# Designing a nanobody against a Burkholderia multivorans transcriptional regulator

The target is a transcriptional regulator from Burkholderia multivorans, possibly a single domain of it.

Target sequence: MDILTYLSIRNTPQADFAKALGVSQGLVCQWIKKRRPVAADRCVSIERVTGGAVGRRDLRPDDWHLIWPELAEPAKEGA

Starting nanobody, numbered sequentially along the chain: EVQLVESGGGLVQPGGSLRLSCTASGMISSINIMGWYRQAPGNQRELAATISSGGNPYYADSVKGRFTISRDKNTVYLQMNSLKPEDTAVYYCHLFTLSDSDYLTQYWGQGTQVTVSS

Folding the sequences together gives this model.
């Protein structure tokens, strides 16, 4: 699920989400507005903090396969 | 000021269908989540379904496959099929959105009763 859906369902304050990630509330807002892509290391942190509910594919829908090709393909084909 | 107007509740027999609708009026961010929560007597309010402004739905396990959420701009619909007595609850429309100050805020409808009884 995306960040906005996660926060809605979990009733998690934006400030608490930002604090758990060590980022500003403003950066969380920029991610929700899609004004800034979520950096690859932040994607991993968000996935961990949300227990996998918000995954790397959800955060980078247009290019996750370029960043983490192992998520898309069987190991036998990409080698 | 944001207002939520719900309709479509009622009494239906098991296996029947109902369609709920909810329209959000007022100044609303284009980035939002709309959906329904439900509350049966003696229970806590629980998620039924949500849909983002981008059209991405999410369903609680208890309704998956039976309920379909859809939206047209600021109007959200819940098609409820194969209704069961355990679906009996007050259904509340929910809007989760950014304020003008870039803070998340939420609004609730007044609730509409859905009763599934033989």
């Amino acid at each position: 699920m995306d960040i906005l859906t996660y926060l809605s369902i979990r009733n998690t304050p934006q400030a608490d989400f930002a604090k758990a990630l060590g980022v500003s509330q403003g950066l969380v807002c920029q991610w929700i507005k899609k004004r800034r892509p979520v950096a690859a290391d932040r994607c991993v942190s968000i996935e961990r903090v949300t227990g996998g509910a918000v995954g790397r594919r959800d955060l980078r829908p247009d290019d996750w396969h370029l960043i983490w090709p192992e998520l898309a393909e069987p190991a036998k084909e990409g080698a | 000021e944001v207002q939520l107007v719900e309709s479509g509740g009622g009494l239906v027999q098991p296996g029947g269908s109902l369609r709920l609708s909810c329209t959000a009026s007022g100044m609303i961010s284009s980035i939002n989540i709309m959906g329904w929560y439900r509350q049966a007597p003696g229970n806590q309010r629980e998620l039924a379904a949500t849909i983002s402004s981008g059209g991405n739905p999410y369903y609680a396990d208890s309704v998956k496959g039976r309920f379909t959420i859809s939206r047209d701009k600021n109007t959200v619909y819940l098609q409820m099929n194969s209704l069961k007595p355990e679906d009996t609850a007050v259904y509340y429309c929910h809007l989760f959105t950014l304020s003008d100050s870039d803070y998340l805020t939420q609004y609730w409808g007044q609730g509409t009763q859905v009763t599934v009884s033989s």

Every structure and binding effect described here is a computer prediction, not a measurement.

## 1. What happens when p.Phe96Tyr and p.Asp102Tyr are made together?

The candidate ranks far worse than the starting nanobody, which remains the working design. In CDR3, Phe96 rests against the target's Leu4, Leu7 and Ser8, while Asp102 touches target Cys29 and forms a salt bridge with Lys33. The double tyrosine mutant cannot be placed reliably, and either mutation could be responsible.

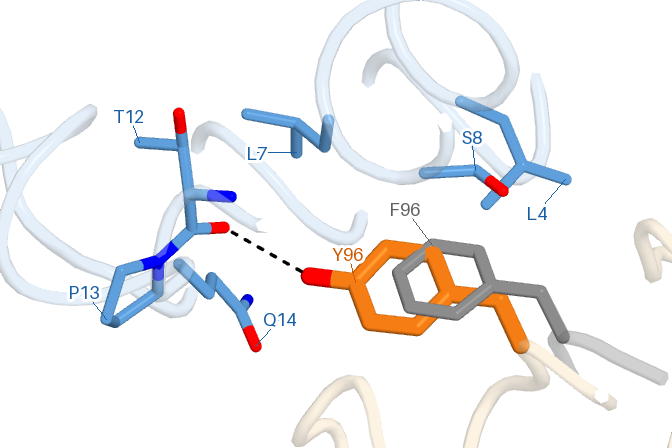
The p.Phe96Tyr site near target Leu4, Leu7 and Ser8, with the old side chain gray, the new one orange and target residues blue. Only one of the repeated predictions is pictured each time, with dashes for its possible hydrogen bonds; only those that persist from model to model count as bonds in the text.

## 2. How does p.Asp102Glu with p.Leu104Trp fare?

The predicted effect is negative, and neither is kept. Glu102 retains the charge but loses the salt bridge to target Lys33. Further along CDR3, Leu104 meets the target's Leu7, Gln14 and Ile32; tryptophan trades Leu7 for Leu4 and adds a hydrogen bond to Gln14. That bond evidently does not offset the other changes.

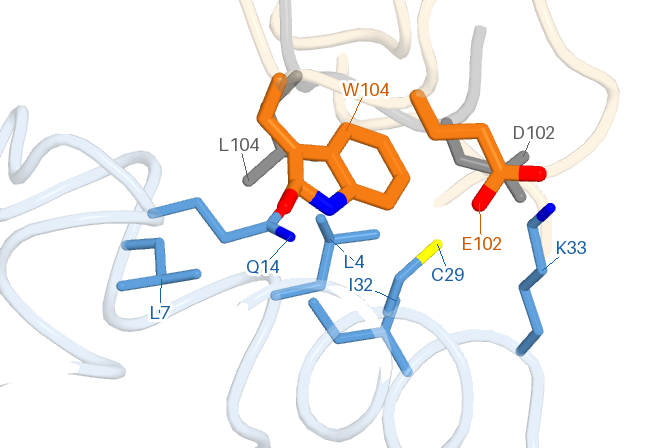
Mutations p.Asp102Glu and p.Leu104Trp beside target Leu4, Leu7, Gln14, Ile32 and Lys33.

## 3. What does p.Leu98Gly do?

It ranks far worse, so leucine stays. This CDR3 side chain lies against the target's Lys33, and without it no dependable binding arrangement emerges. Glycine probably leaves a gap and makes the loop more flexible.

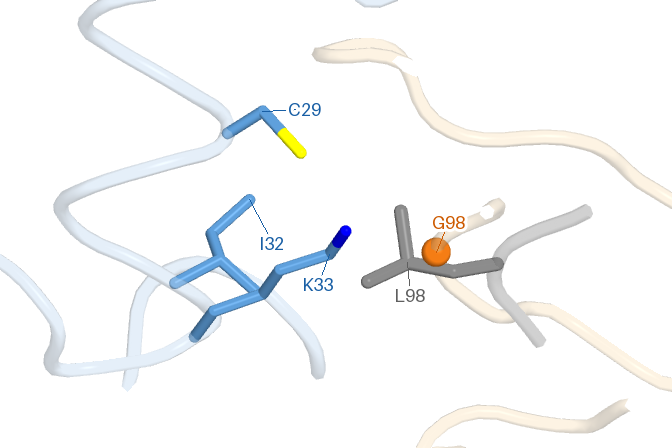
The p.Leu98Gly site facing target Cys29, Ile32 and Lys33.

## 4. What follows from p.Ile33His?

The candidate ranks worse and is dropped. Ile33, in CDR1, sits against Leu4, Thr5 and Ser8 of a target helix. With histidine the complex becomes uncertain, suggesting that a polar ring fits this spot less well than a branched hydrocarbon.

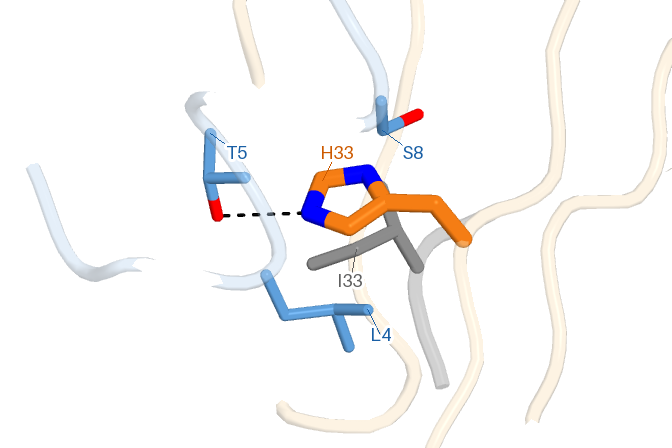
Mutation p.Ile33His next to target Leu4, Thr5 and Ser8.

## 5. Where do p.Ile31Asp and p.Tyr103Glu lead?

The ranking hardly moves, and the working design stays. In CDR1, residue 31 exchanges its packing against target Lys33 for a salt bridge with Lys34, perhaps an even trade. In CDR3, Tyr103 only grazes the target's Gln14 and Gln25, and glutamate just brushes Gln14.

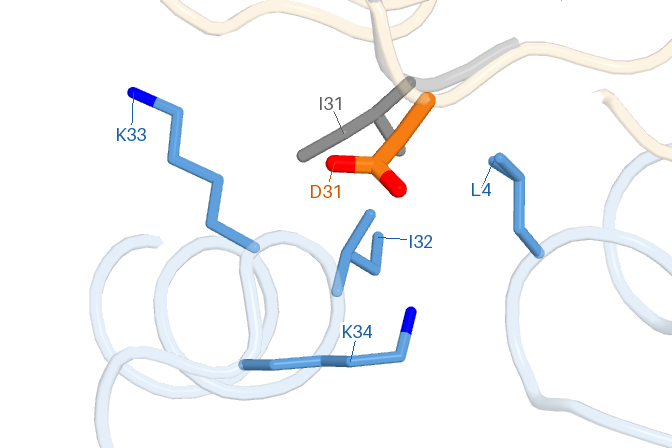
The p.Ile31Asp site near target Ile32, Lys33 and Lys34.

## 6. What is the effect of p.Asp102Ser plus p.Tyr103Lys?

It is predicted to be about neutral, and the pair is not adopted. Ser102 still touches target Cys29 but cannot form the salt bridge with Lys33, while Lys103 has only faint contact with Gln14. The bridge thus appears dispensable, perhaps because water competes for exposed charges.

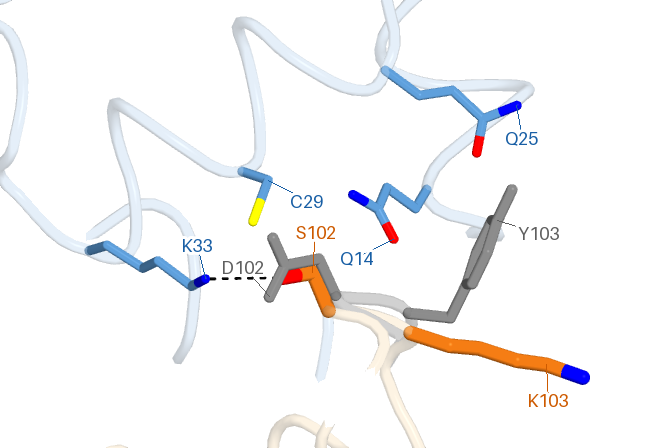
Mutations p.Asp102Ser and p.Tyr103Lys with target Gln14, Gln25, Cys29 and Lys33.

## 7. How do p.Asn32Lys and p.Phe96Val compare with the working design?

Together they rank far worse and are discarded. Asn32 in CDR1 only skims the target's Leu4, whereas Phe96 covers Leu4, Leu7 and Ser8. The candidate has no trustworthy placement, so the added charge and the missing ring cannot be judged separately.

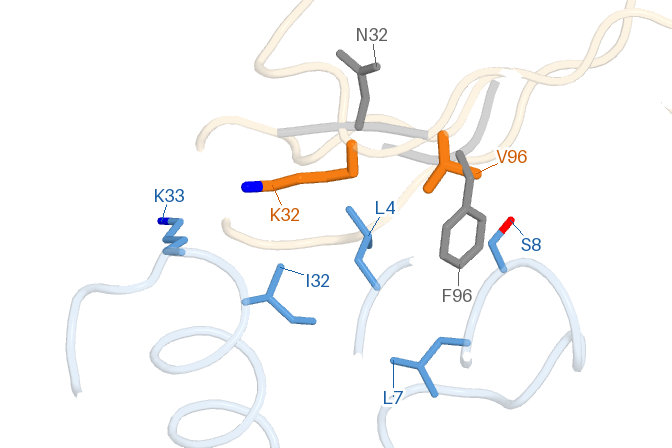
Mutations p.Asn32Lys and p.Phe96Val laid onto the earlier design's pose, near target Leu4, Leu7 and Ser8.

## 8. What does p.Ile31Phe do?

This candidate ranks better and becomes the working design. Isoleucine lay against the target's Lys33, and phenylalanine keeps that contact while also reaching Ile32. Its broad ring likely covers more nonpolar surface, including the hydrocarbon stem of the lysine.

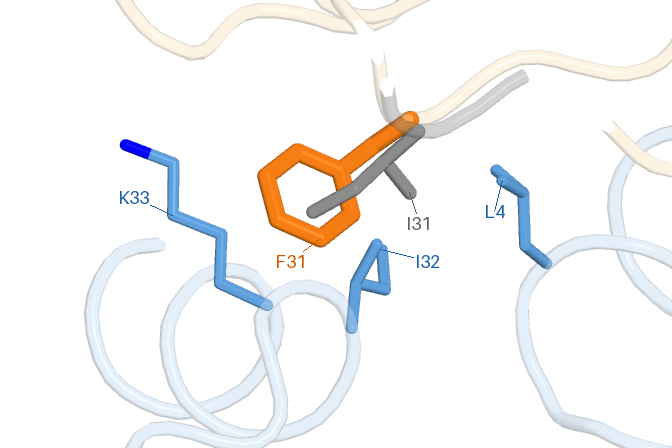
Mutation p.Ile31Phe beside target Leu4, Ile32 and Lys33.

## 9. What happens with p.Phe96Leu?

The predicted effect is negative, so Phe96 is retained. Leucine meets the same target residues, Leu4, Leu7 and Ser8, and the nanobody's Leu104 even gains contact with Leu4. The contacts alone do not explain the loss, although a smaller side chain may fill the space less completely.

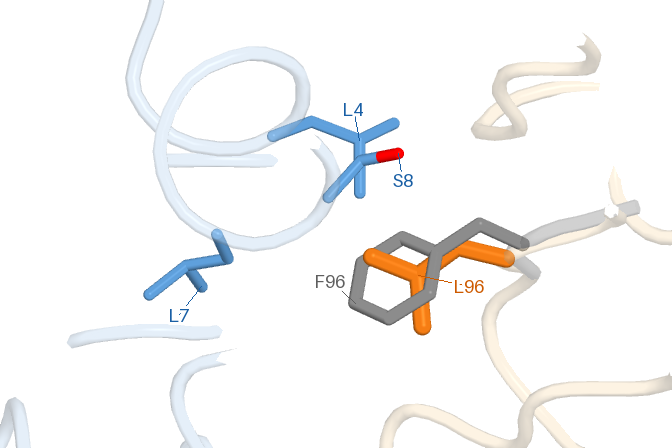
The p.Phe96Leu site against target Leu4, Leu7 and Ser8.

## 10. How does p.Ile33Leu with p.Phe96Val fare?

It ranks worse and is set aside. Leu33 keeps the target's Leu4 and Thr5 but loses Ser8, while Val96 loses Leu7 and only grazes Leu4 and Ser8. The nanobody's Leu104 picks up target Leu4, but its Phe31 lets go of Ile32. Thinner packing overall is a plausible cause.

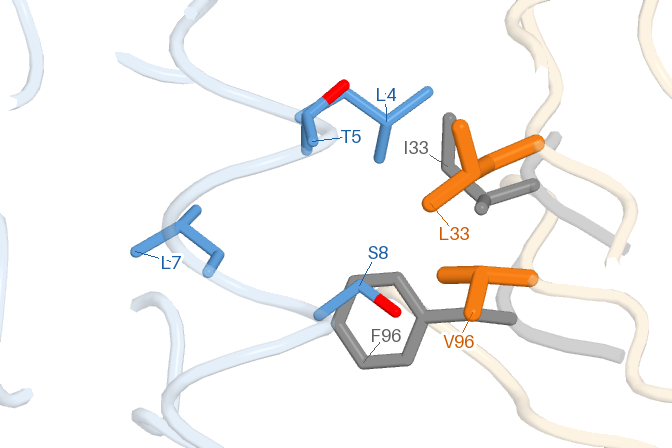
Mutations p.Ile33Leu and p.Phe96Val along target Leu4, Thr5, Leu7 and Ser8.

## 11. What does p.Tyr103Glu do by itself?

The ranking is essentially unchanged, and tyrosine stays. Both side chains merely brush the target's Gln14, so this position seems to supply little of the packing.

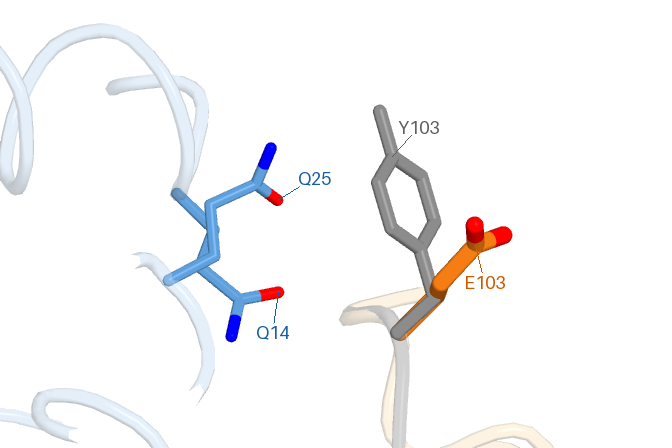
Mutation p.Tyr103Glu near target Gln14 and Gln25.

## 12. What follows from p.Asp102Gly and p.Tyr103Gly?

The predicted effect is negligible, leaving the working design as it is. Gly102 gives up target Cys29 and the Lys33 salt bridge, but its backbone forms a hydrogen bond with Gln14. Gly103, like tyrosine, has only marginal contact with Gln14. Neither side chain appears essential.

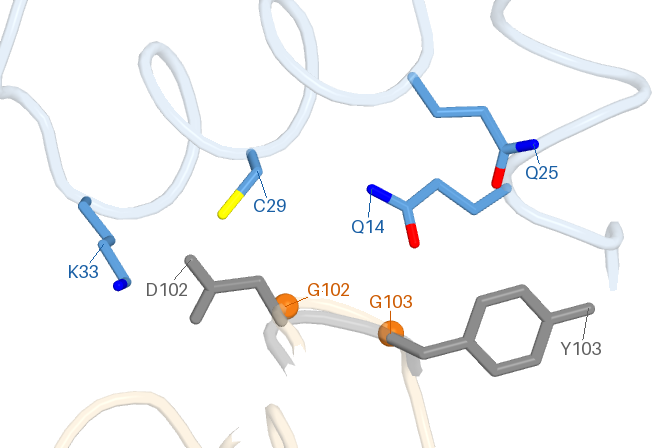
Mutations p.Asp102Gly and p.Tyr103Gly facing target Gln14, Gln25, Cys29 and Lys33.

## 13. Where do p.Leu98His and p.Tyr103Gln lead?

The pair ranks better, and both enter the working design. Leu98 by now touches the target's Cys29, Ile32 and Lys33. Histidine preserves that packing and adds a hydrogen bond to Gln14, while Gln103 stays peripheral, skimming Gln14 and Gln25.

Elsewhere, the nanobody's Phe31 reaches target Lys34, its Leu104 meets Leu4, and its Asp102 gains a backbone hydrogen bond to Gln14. A ring that both packs and bonds plausibly suits this partly polar patch, but neither mutation is tested alone.

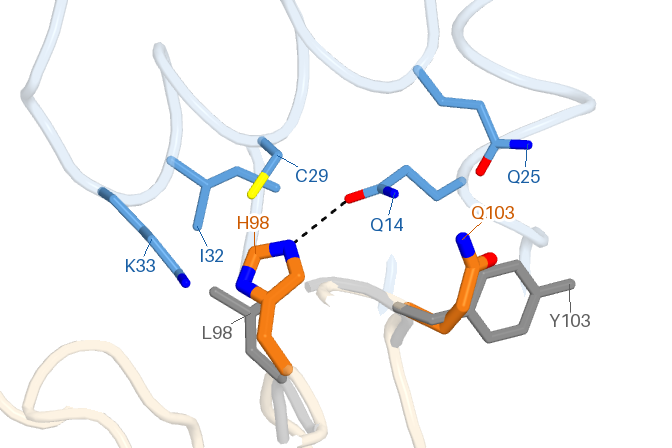
Mutations p.Leu98His and p.Tyr103Gln with target Gln14, Gln25, Cys29, Ile32 and Lys33.

## 14. What is the effect of p.Ile33Val?

The candidate ranks about level, so isoleucine remains. Valine is one carbon smaller but likewise branches next to the backbone, and it keeps the contacts with target Leu4, Thr5 and Ser8.

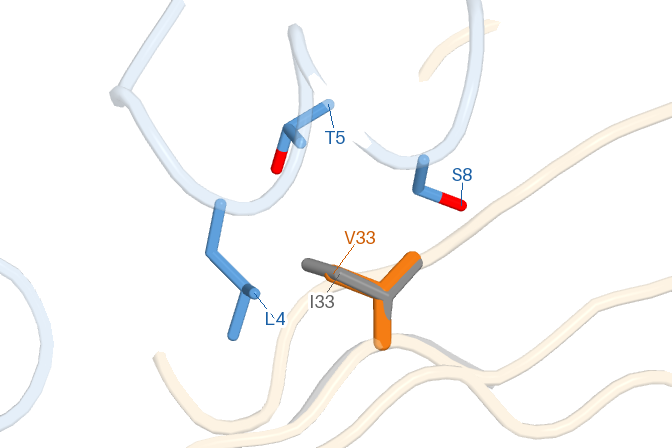
The p.Ile33Val site beside target Leu4, Thr5 and Ser8.

## 15. How do p.Ile33Leu and p.Phe96Arg compare with the working design?

Their predicted effect is negative, and neither is carried forward. Leu33 again loses the target's Ser8. Arg96 still lies against Leu4 and Ser8, but replaces packing on Leu7 with hydrogen bonds to the backbone of Leu7 and Thr12. Those bonds may not repay the cost of placing a charge among leucines, though Leu33 could also contribute.

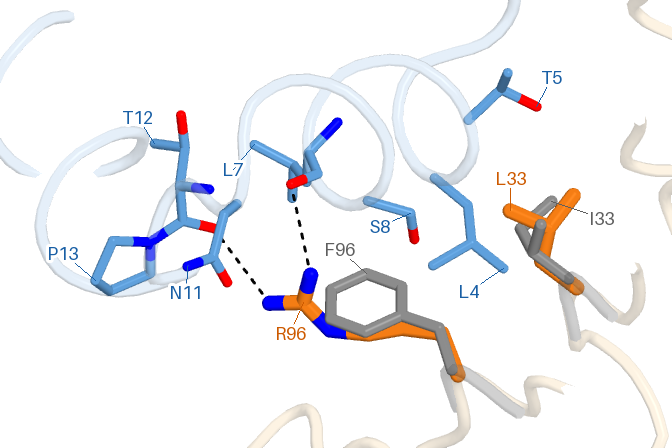
Mutations p.Ile33Leu and p.Phe96Arg near target Leu4, Thr5, Leu7, Ser8 and Thr12.

## 16. What happens with p.Ser52Tyr plus p.Asp102Phe?

The result ranks far worse and is dropped. Ser52 in CDR2 lightly touches the target's Asp2 and Thr5, and Asp102 engages Gln14, Cys29 and Lys33. With both rings in place, no reliable complex is predicted. Since residue 102 can be serine or glycine, crowding at either site seems likelier than loss of the charge.

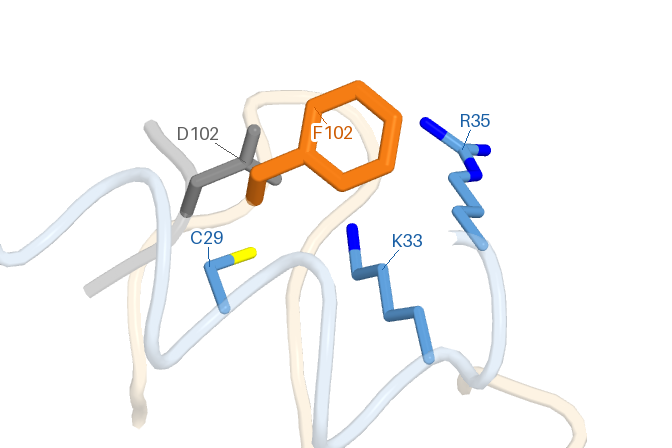
Mutation p.Asp102Phe laid onto the earlier design's pose, near target Cys29, Lys33 and Arg35.

## 17. What do p.Phe31Asn and p.His98Leu do together?

They rank far worse, so Phe31 and His98 stay. Asn31 gives up packing against the target's Ile32, Lys33 and Lys34 for a hydrogen bond to the Ile32 backbone. Leu98 keeps its packing but cannot bond to target Gln14.

The nanobody's Asp102 also loses its bond to Gln14, and its Leu104 shifts from Leu4 and Leu7 to Ile32. The losses spread across the interface, and the share of each mutation is unknown.

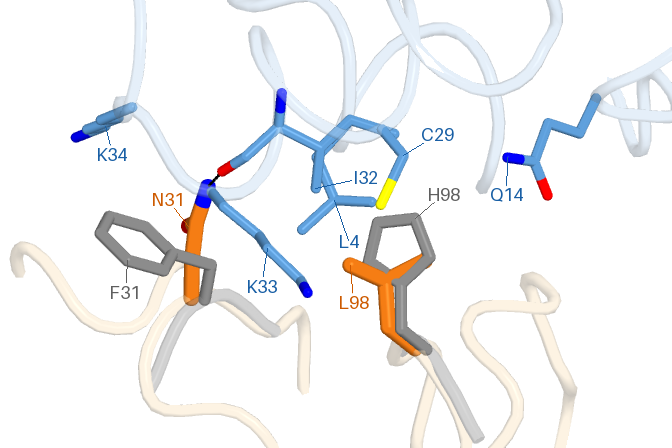
Mutations p.Phe31Asn and p.His98Leu beside target Gln14, Cys29, Ile32, Lys33 and Lys34.

## 18. How does p.Ile33Val with p.Ser99Asp fare?

The predicted effect is positive, and both join the working design. Val33 keeps the target's Leu4, Thr5 and Ser8, while CDR3 residue 99 has no lasting target contact as either serine or aspartate. The nanobody's Gln103 gains a hydrogen bond to target Gln25.

Valine alone was neutral in this same background, which points to Asp99 or the combination. Any influence is presumably indirect, perhaps through loop shape.

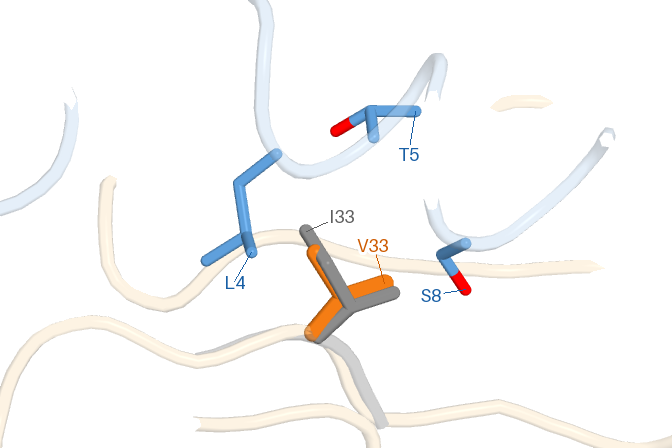
Mutation p.Ile33Val against target Leu4, Thr5 and Ser8.

## Which design ranks best overall?

Candidate 18 does, combining p.Ile31Phe, p.Ile33Val, p.Leu98His, p.Ser99Asp and p.Tyr103Gln. It ranks far better than the start and has a confidently predicted interface.

Final sequence: EVQLVESGGGLVQPGGSLRLSCTASGMISSFNVMGWYRQAPGNQRELAATISSGGNPYYADSVKGRFTISRDKNTVYLQMNSLKPEDTAVYYCHLFTHDDSDQLTQYWGQGTQVTVSS

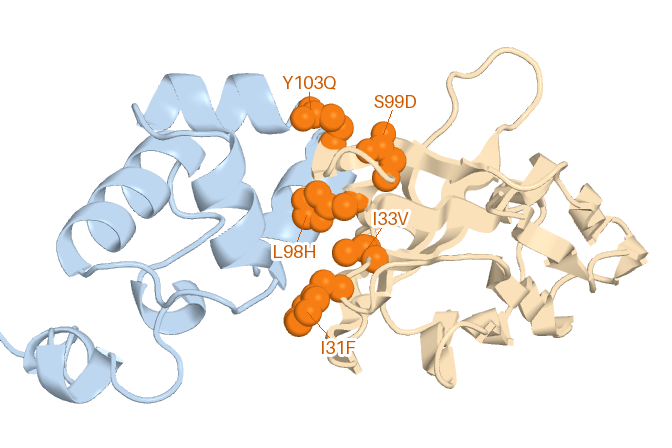
The final complex, with the target pale blue, the nanobody pale orange and side chains that differ from the start as orange spheres.

## What does this target want from a binder?

The predictions favor close nonpolar packing along the target helix bearing Leu4, Thr5, Leu7 and Ser8. On the nanobody, that means phenylalanine at 96, valine or isoleucine at 33, and leucine at 104. Framework Leu47 and CDR2 Tyr58 cover target Ile9, with Tyr58 also meeting Met1, and CDR3 Gln106 bonds to target Asn11, but these positions are never varied.

Around the target's Cys29 to Lys34, the predictions favor phenylalanine at nanobody position 31 and a substantial side chain at 98. The best design has histidine there, which also bonds to target Gln14. Position 102 accepts aspartate, serine or glycine, and its salt bridge appears optional. Position 103 tolerates varied side chains, with glutamine able to reach target Gln25, and aspartate at 99 may help indirectly.

The predictions argue against glycine at 98, histidine at 33 and replacing Phe96. Leucine at 33, larger side chains at 102, and Asn31, Lys32, Tyr52 or Trp104 also warrant caution, though each appears only in a double mutant. Across these candidates, new hydrogen bonds accompany a predicted gain only when the existing packing is preserved.